Side-chain preferences of a minibinder against aspartate racemase

The target is an aspartate racemase from Bacillota, an enzyme that interconverts L- and D-aspartate.

Target sequence: MKKKLGILGGMGPLASMVFYERIIHNTLANCDNEHIDIMLLSHATIPDRTSVILENRDHSEIVDVVKPDLKAFEGYGVSNIAASCNTFHNFLEDLEKLTDIPFINMIDITTEEAKKHGNVVTILGTKGTLQTGIYDKYIEKYGLEHLRVDDKIEDELMDIIYYIKSTNDVKSKRLNEICKYYLDQGSIPILACTELSTIDLEKEIDEQAIDALSVLTRECILRSGYELKYEKIVH

The site is mostly helical and combines aromatic, polar and charged side chains. The binder is a helical minibinder of 85 residues.

Starting sequence: SSPELGARLERFLERLARMGFTARVLMVLRTVFERHGENEEFQRALAETIDVADELDKPELFHAIYKAMKIVASERELNELFGLN

The predicted pose of the binder on its target:
Amino acid sequence: MKKKLGILGGMGPLASMVFYERIIHNTLANCDNEHIDIMLLSHATIPDRTSVILENRDHSEIVDVVKPDLKAFEGYGVSNIAASCNTFHNFLEDLEKLTDIPFINMIDITTEEAKKHGNVVTILGTKGTLQTGIYDKYIEKYGLEHLRVDDKIEDELMDIIYYIKSTNDVKSKRLNEICKYYLDQGSIPILACTELSTIDLEKEIDEQAIDALSVLTRECILRSGYELKYEKIVH
Amino acid sequence: SSPELGARLERFLERLARMGFTARVLMVLRTVFERHGENEEFQRALAETIDVADELDKPELFHAIYKAMKIVASERELNELFGLN
Repeated sequence: MKKKLGILGGMGPLASMVFYERIIHNTLANCDNEHIDIMLLSHATIPDRTSVILENRDHSEIVDVVKPDLKAFEGYGVSNIAASCNTFHNFLEDLEKLTDIPFINMIDITTEEAKKHGNVVTILGTKGTLQTGIYDKYIEKYGLEHLRVDDKIEDELMDIIYYIKSTNDVKSKRLNEICKYYLDQGSIPILACTELSTIDLEKEIDEQAIDALSVLTRECILRSGYELKYEKIVH
Repeated sequence: SSPELGARLERFLERLARMGFTARVLMVLRTVFERHGENEEFQRALAETIDVADELDKPELFHAIYKAMKIVASERELNELFGLN
């Protein structure tokens, strides 16, 4: 049965457009009427998620602001809610208490997917994502080992992410080198930032790395009752 | 001086736009200069970056800009300006 999808976006707005485009591009549809009914809320004014967590601020700063969005999704008849922002998932438990609509937990499903590929993972994301530790409980849940990036690579990831936001360039020799470095150590790299998901990885790397946005896209399409256009999610 | 460097910065931002840099980094660099432009080390690093910009490709130029901003802007400030959670 075909179901409606709610996207809680705006974190940031351009990242939400990438996610929306990925869903459309990867849904098997022969005409416009065969695409998923989607309510995308580009809620750009949601407070900074990382700051709320790292400064130990009251989670109500996020949860109360998002509460009307849940009501909008209910009114439209949304069957599943998804967000592409990694750090937003720190608030998921509180939000799940406020609605009967299930959230598709990107962190959980991404970590589960990584388990199919190996026993050691490395999270590649912003310093905020790494410092909030959003992946840690799911890595433990699936019995994985976390090979953490060192301080130098952590800084290089920020440089790459800022560069992508400064240029919209889809190529990064350094990101491919970082992925290969961890693959050579037996660790599965997880791309845990939408900006990193936009990079065209070398084929060998792309086949082995796990892209959180791609896992989320696949699950959104399948849980909405639609079919994938391709075996693997494409950009 | 700061006013002279301010004028040089605006011409530099126009050049960055022509090179295909996004409105985001233009706004970030302008904001960092507005907040911290009296810092002499930043002024010197920014002026040097502008002076050599024609010799740098886009990744190299971005890296020089980023290094200059890091003199005065914390990671938290840059994350906020770049819209990173």

The target helix bearing D159, Y162, Y163, K165 and S166 runs through the middle of the site, with T50, E55 and K127 around it. All structures and changes in binding described here are computed, and none has been checked by experiment. Each candidate is made from the running best, initially the starting design, and compared with it.

F82I+G83S is expected to weaken the complex greatly. Binder F82, in helix 5, rests against target Y162 and K165, while the loop residue G83 only grazes K165. The variant has no reliable bound model. Losing the ring or the glycine's flexibility could be responsible, but the pair does not separate them.

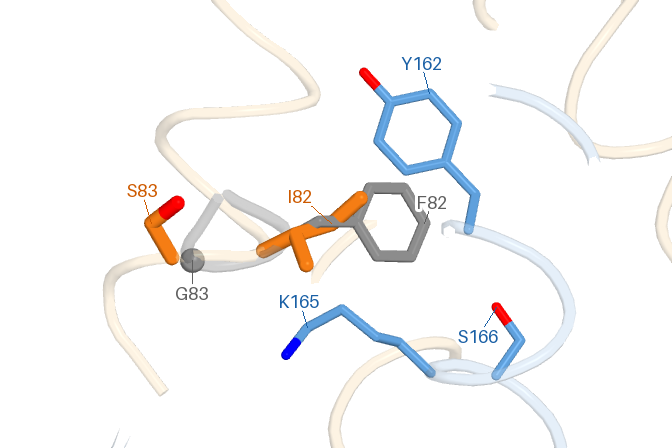
F82I+G83S overlaid on the earlier pose near target Y162, K165 and S166, with old side chains gray, new ones orange and target residues blue. Only one of the repeated predictions is pictured each time, with dashes for its possible hydrogen bonds; the discussion ignores those that don't recur across predictions.

Modeling suggests that, with K58Y+N85H, the binder loses much of its affinity. K58 in binder helix 4 contacts target T167, and the terminal N85 hydrogen-bonds to target R49 and T50. The variant cannot be placed with confidence, and either mutation could be at fault.

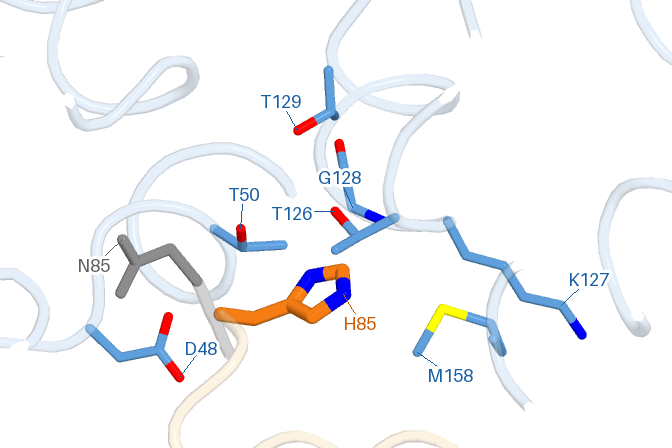
N85H overlaid on the earlier pose near target D48, T50, T126 and K127.

Following E75T, predicted binding is severely impaired. E75, in binder helix 5, lies against target K127 and forms a salt bridge with it. The new contacts are uncertain, but a short, neutral threonine cannot supply that charge pair, which probably explains the loss.

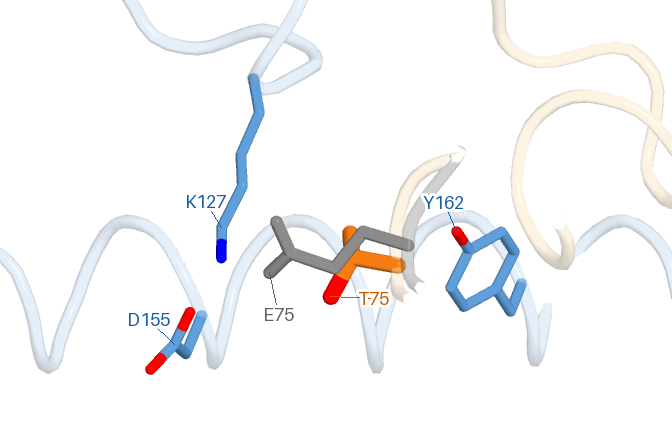
E75T overlaid on the earlier pose near target K127, D155 and Y162.

Consider F82T. Relative to the running best, computed affinity is sharply lowered. No dependable complex emerges, this time with G83 intact. Threonine is small, polar and poorly suited to helices, so it probably cannot replace the ring against target Y162 and K165.

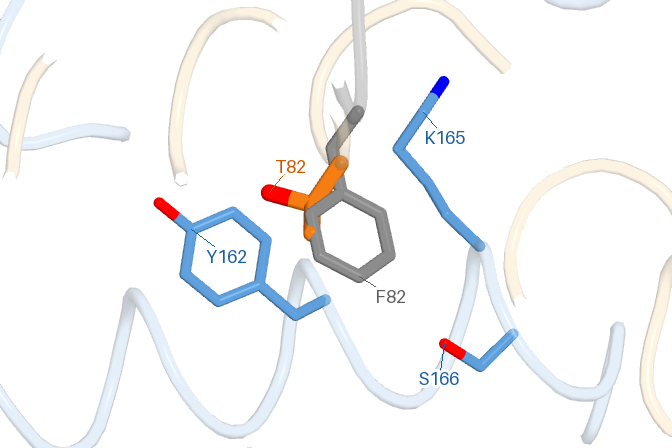
F82T overlaid on the earlier pose near target Y162, K165 and S166.

K58R is expected to leave the complex far weaker. Arginine keeps the charge of the lysine beside target T167, yet the binder's placement becomes uncertain. Positive charge alone seems insufficient here, and the broader guanidinium group may fit poorly.

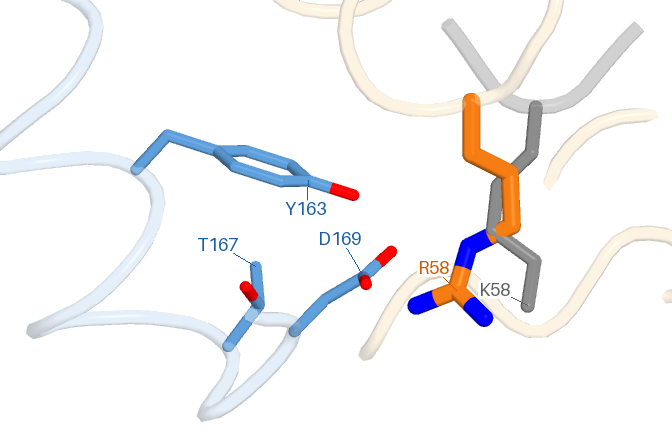
K58R with target Y163, T167 and D169.

With K58T, modeling again suggests a large loss of affinity, and no trustworthy arrangement on the target. Both a shorter and a larger side chain fare badly, so lysine's slender, flexible shape may matter. Its modest contact with target T167 does not explain the size of these losses.

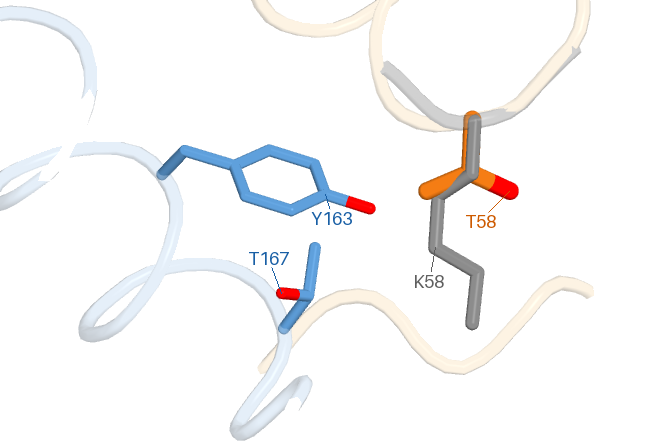
K58T overlaid on the earlier pose near target Y163 and T167.

Following Y66L, the complex shows greatly improved predicted binding. In binder helix 4, leucine sits against target D159 and Y162, as tyrosine did. However, D159 trades its hydrogen bond with binder H63 for a salt bridge with binder K70. The smaller, helix-friendly leucine may let the surfaces settle so that these charges pair. Y66L is carried forward.

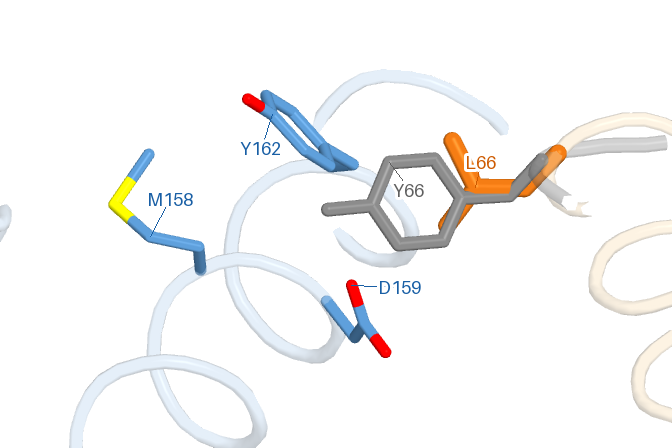
Y66L with target M158, D159 and Y162.

Consider F82Y, which lowers computed affinity relative to the new running best. Tyrosine keeps the contacts with target Y162 and K165 and adds a hydrogen bond to S166, while binder L78 gains contact with Y162. These gains do not explain the decline, though removing water from the hydroxyl may cost more than it returns.

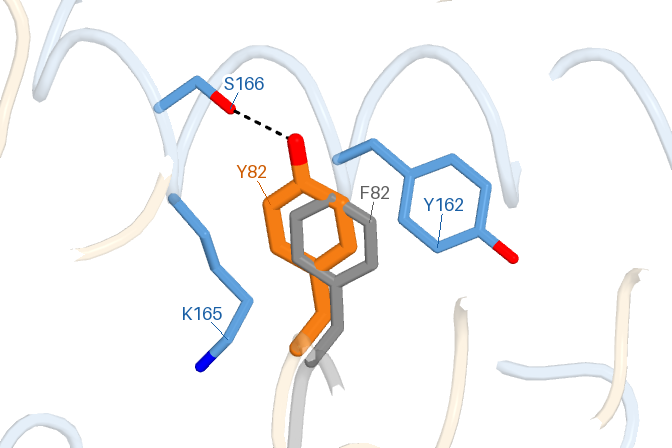
F82Y with target Y162, K165 and S166.

K70Y+N85W is expected to weaken the complex substantially. Binder K70 gives up its salt bridge with target D159 for a tyrosine that only brushes Y162. Binder N85, which in the running best hydrogen-bonds to target T87, becomes a tryptophan that scarcely reaches D48 and T50. Both rings displace polar interactions with little packing in return, and either could account for the result.

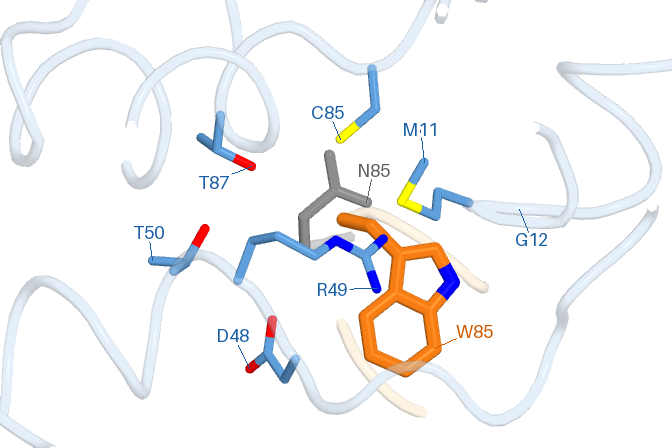
N85W with target D48, R49, T50 and T87.

Modeling suggests that V25G+F82Y costs the binder affinity. V25, in binder helix 2, leans on target S166, which glycine hardly meets. Binder Y82 still lies against target Y162 and K165, without the hydrogen bond to S166. Since F82Y alone also does worse, the glycine cannot be blamed from this result.

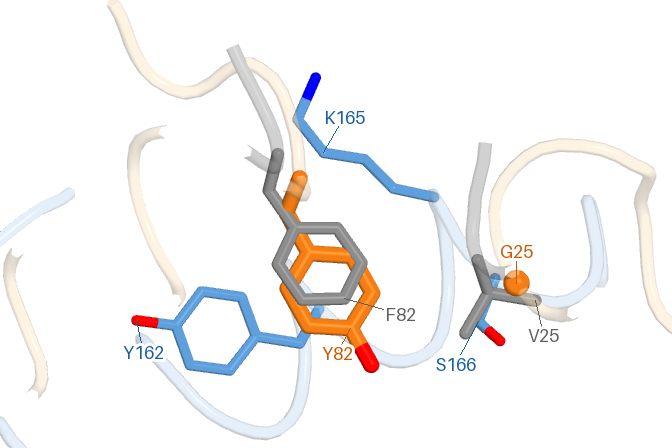
V25G+F82Y with target Y162, K165 and S166.

Following K58P+P59R, predicted binding is far poorer. These binder helix 4 residues originally contact target T167 and Y163, respectively, and the variant has no credible bound structure. Moving the proline may disturb the helix, although losing K58 could suffice, given the earlier single mutations.

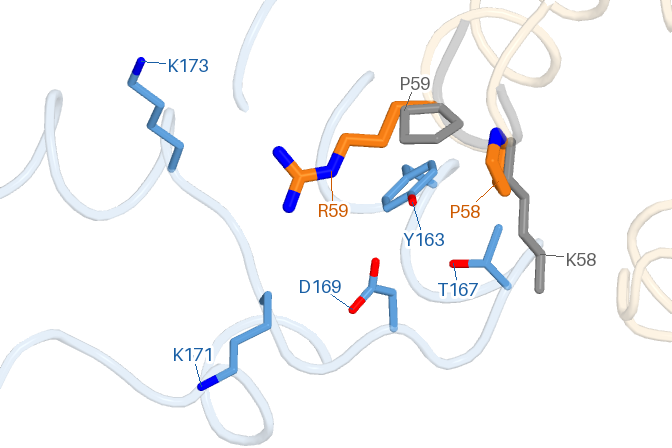
K58P+P59R overlaid on the earlier pose near target Y163, T167 and D169.

Consider V25E. Computed affinity falls far below that of the running best. Valine's contact with target S166 gives way to an unresolved binding arrangement. A longer, charged side chain probably cannot find room or stay solvated so close to the target helix.

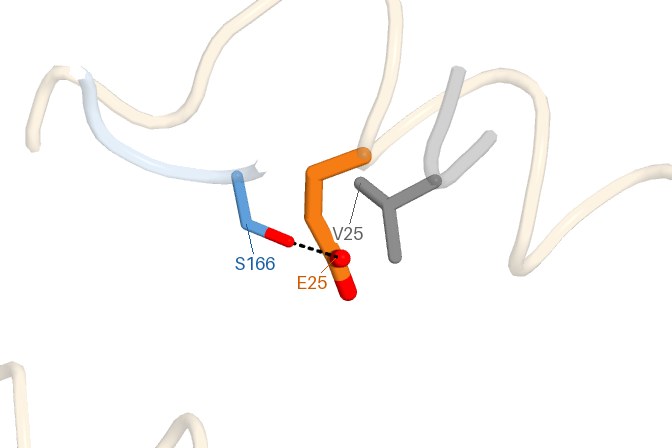
V25E with target S166.

L84I is expected to strengthen the complex. In the binder's terminal loop, leucine touches target I161, Y162 and K165. Isoleucine keeps these contacts and also reaches T126 and M158, while binder L78 comes against target Y162. The two side chains are the same size, so branching closer to the backbone appears to suit this largely nonpolar patch. L84I joins Y66L in the running best.

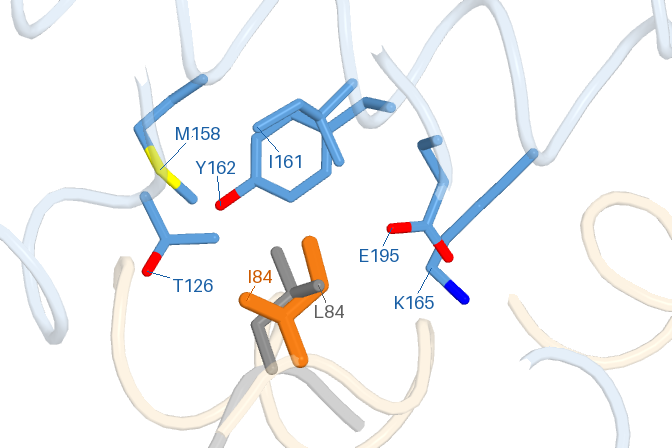
L84I with target T126, M158, I161, Y162 and K165.

Modeling suggests that, with R11E+V25G, the binder gains affinity. Position 11, in binder helix 1, has no persistent target contact before or after. G25 only skims target K165 and S166, while binder F21 gains contact with S166. Removing valine may let the nearby loop settle, or the charge reversal may act through the fold or longer-range electrostatics. Neither mutation is isolated, and both are carried forward.

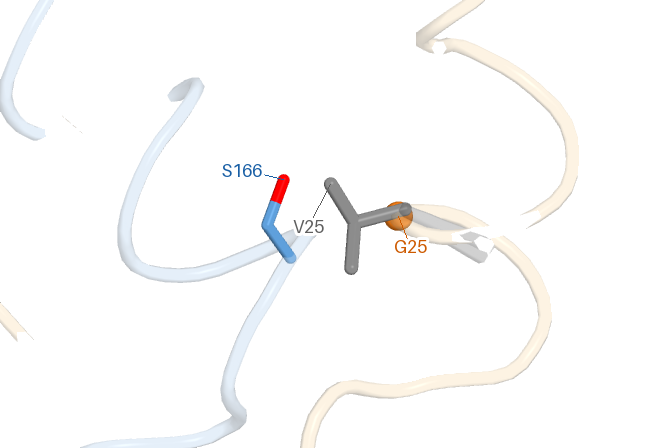
V25G with target S166.

Following T22S+L66M, the modeled complex shows impaired binding. At binder loop position 22, serine preserves the hydrogen bonds to the backbone of target K165 and S166 but, lacking threonine's methyl group, loses contact with T167 and N168. Binder M66 still meets target Y162 but no longer D159. Thinner packing at either position could explain the decline.

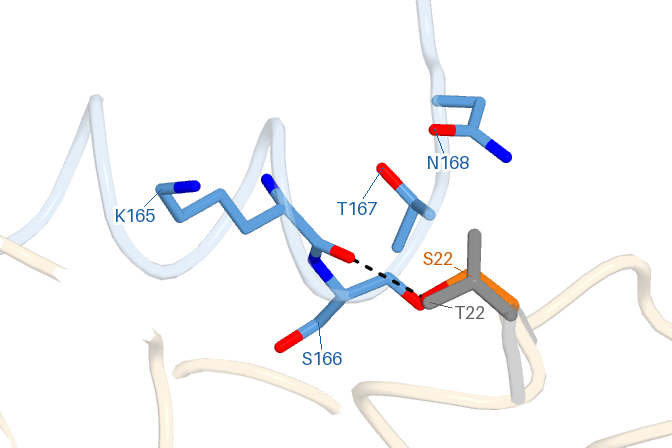
T22S with target K165, S166, T167 and N168.

Consider K70S. Relative to the running best, predicted affinity is lowered. Serine loses the salt bridge to target D159 and makes no lasting contact of its own. Binder N85 gains a hydrogen bond to target R49, apparently too little to compensate. This single mutation supports a contribution from the charge pair.

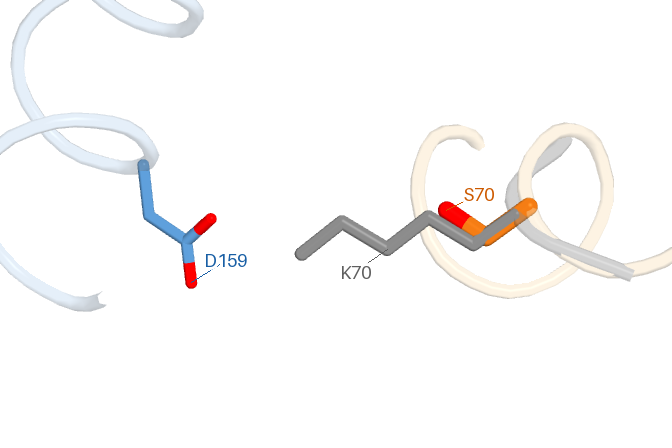
K70S with target D159.

The best design overall is R11E+V25G+Y66L+L84I, which has a confidently modeled interface and is predicted to bind far better than the starting design.

Final sequence: SSPELGARLEEFLERLARMGFTARGLMVLRTVFERHGENEEFQRALAETIDVADELDKPELFHAILKAMKIVASERELNELFGIN

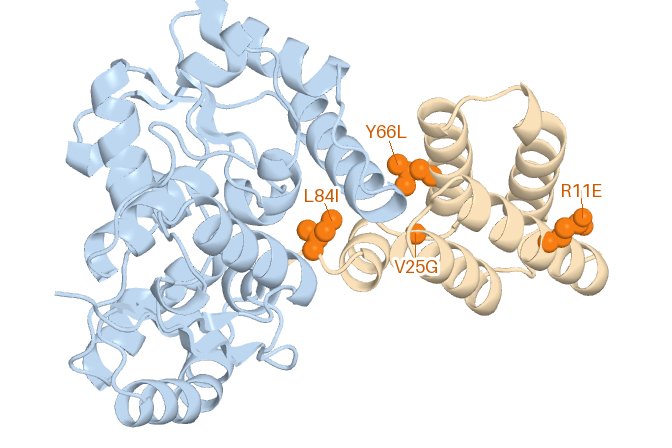
The final complex, with the target pale blue, the binder pale orange and side chains that differ from the start as orange spheres.

The predictions favor a binder that surrounds target Y162 with well-fitted nonpolar side chains: leucine at 66, phenylalanine at 82 and isoleucine at 84. Binder F62, L78 and the hydrogen-bonding N79 complete that surface, though none is varied here. At the end of the target helix, the models favor keeping binder K58 and, less certainly, T22, which both packs and hydrogen-bonds to the target backbone. They also favor complementary charges, with binder K70 facing target D159 and binder E75 facing target K127. Glycine at binder position 25 is favored when paired with E11.

On the binder, the predictions argue against glutamate at 25, threonine or tyrosine at 82, replacing K58 even with arginine, and removing either of those salt bridges. Aromatic replacements for N85 also look unpromising, although they appear only alongside other mutations.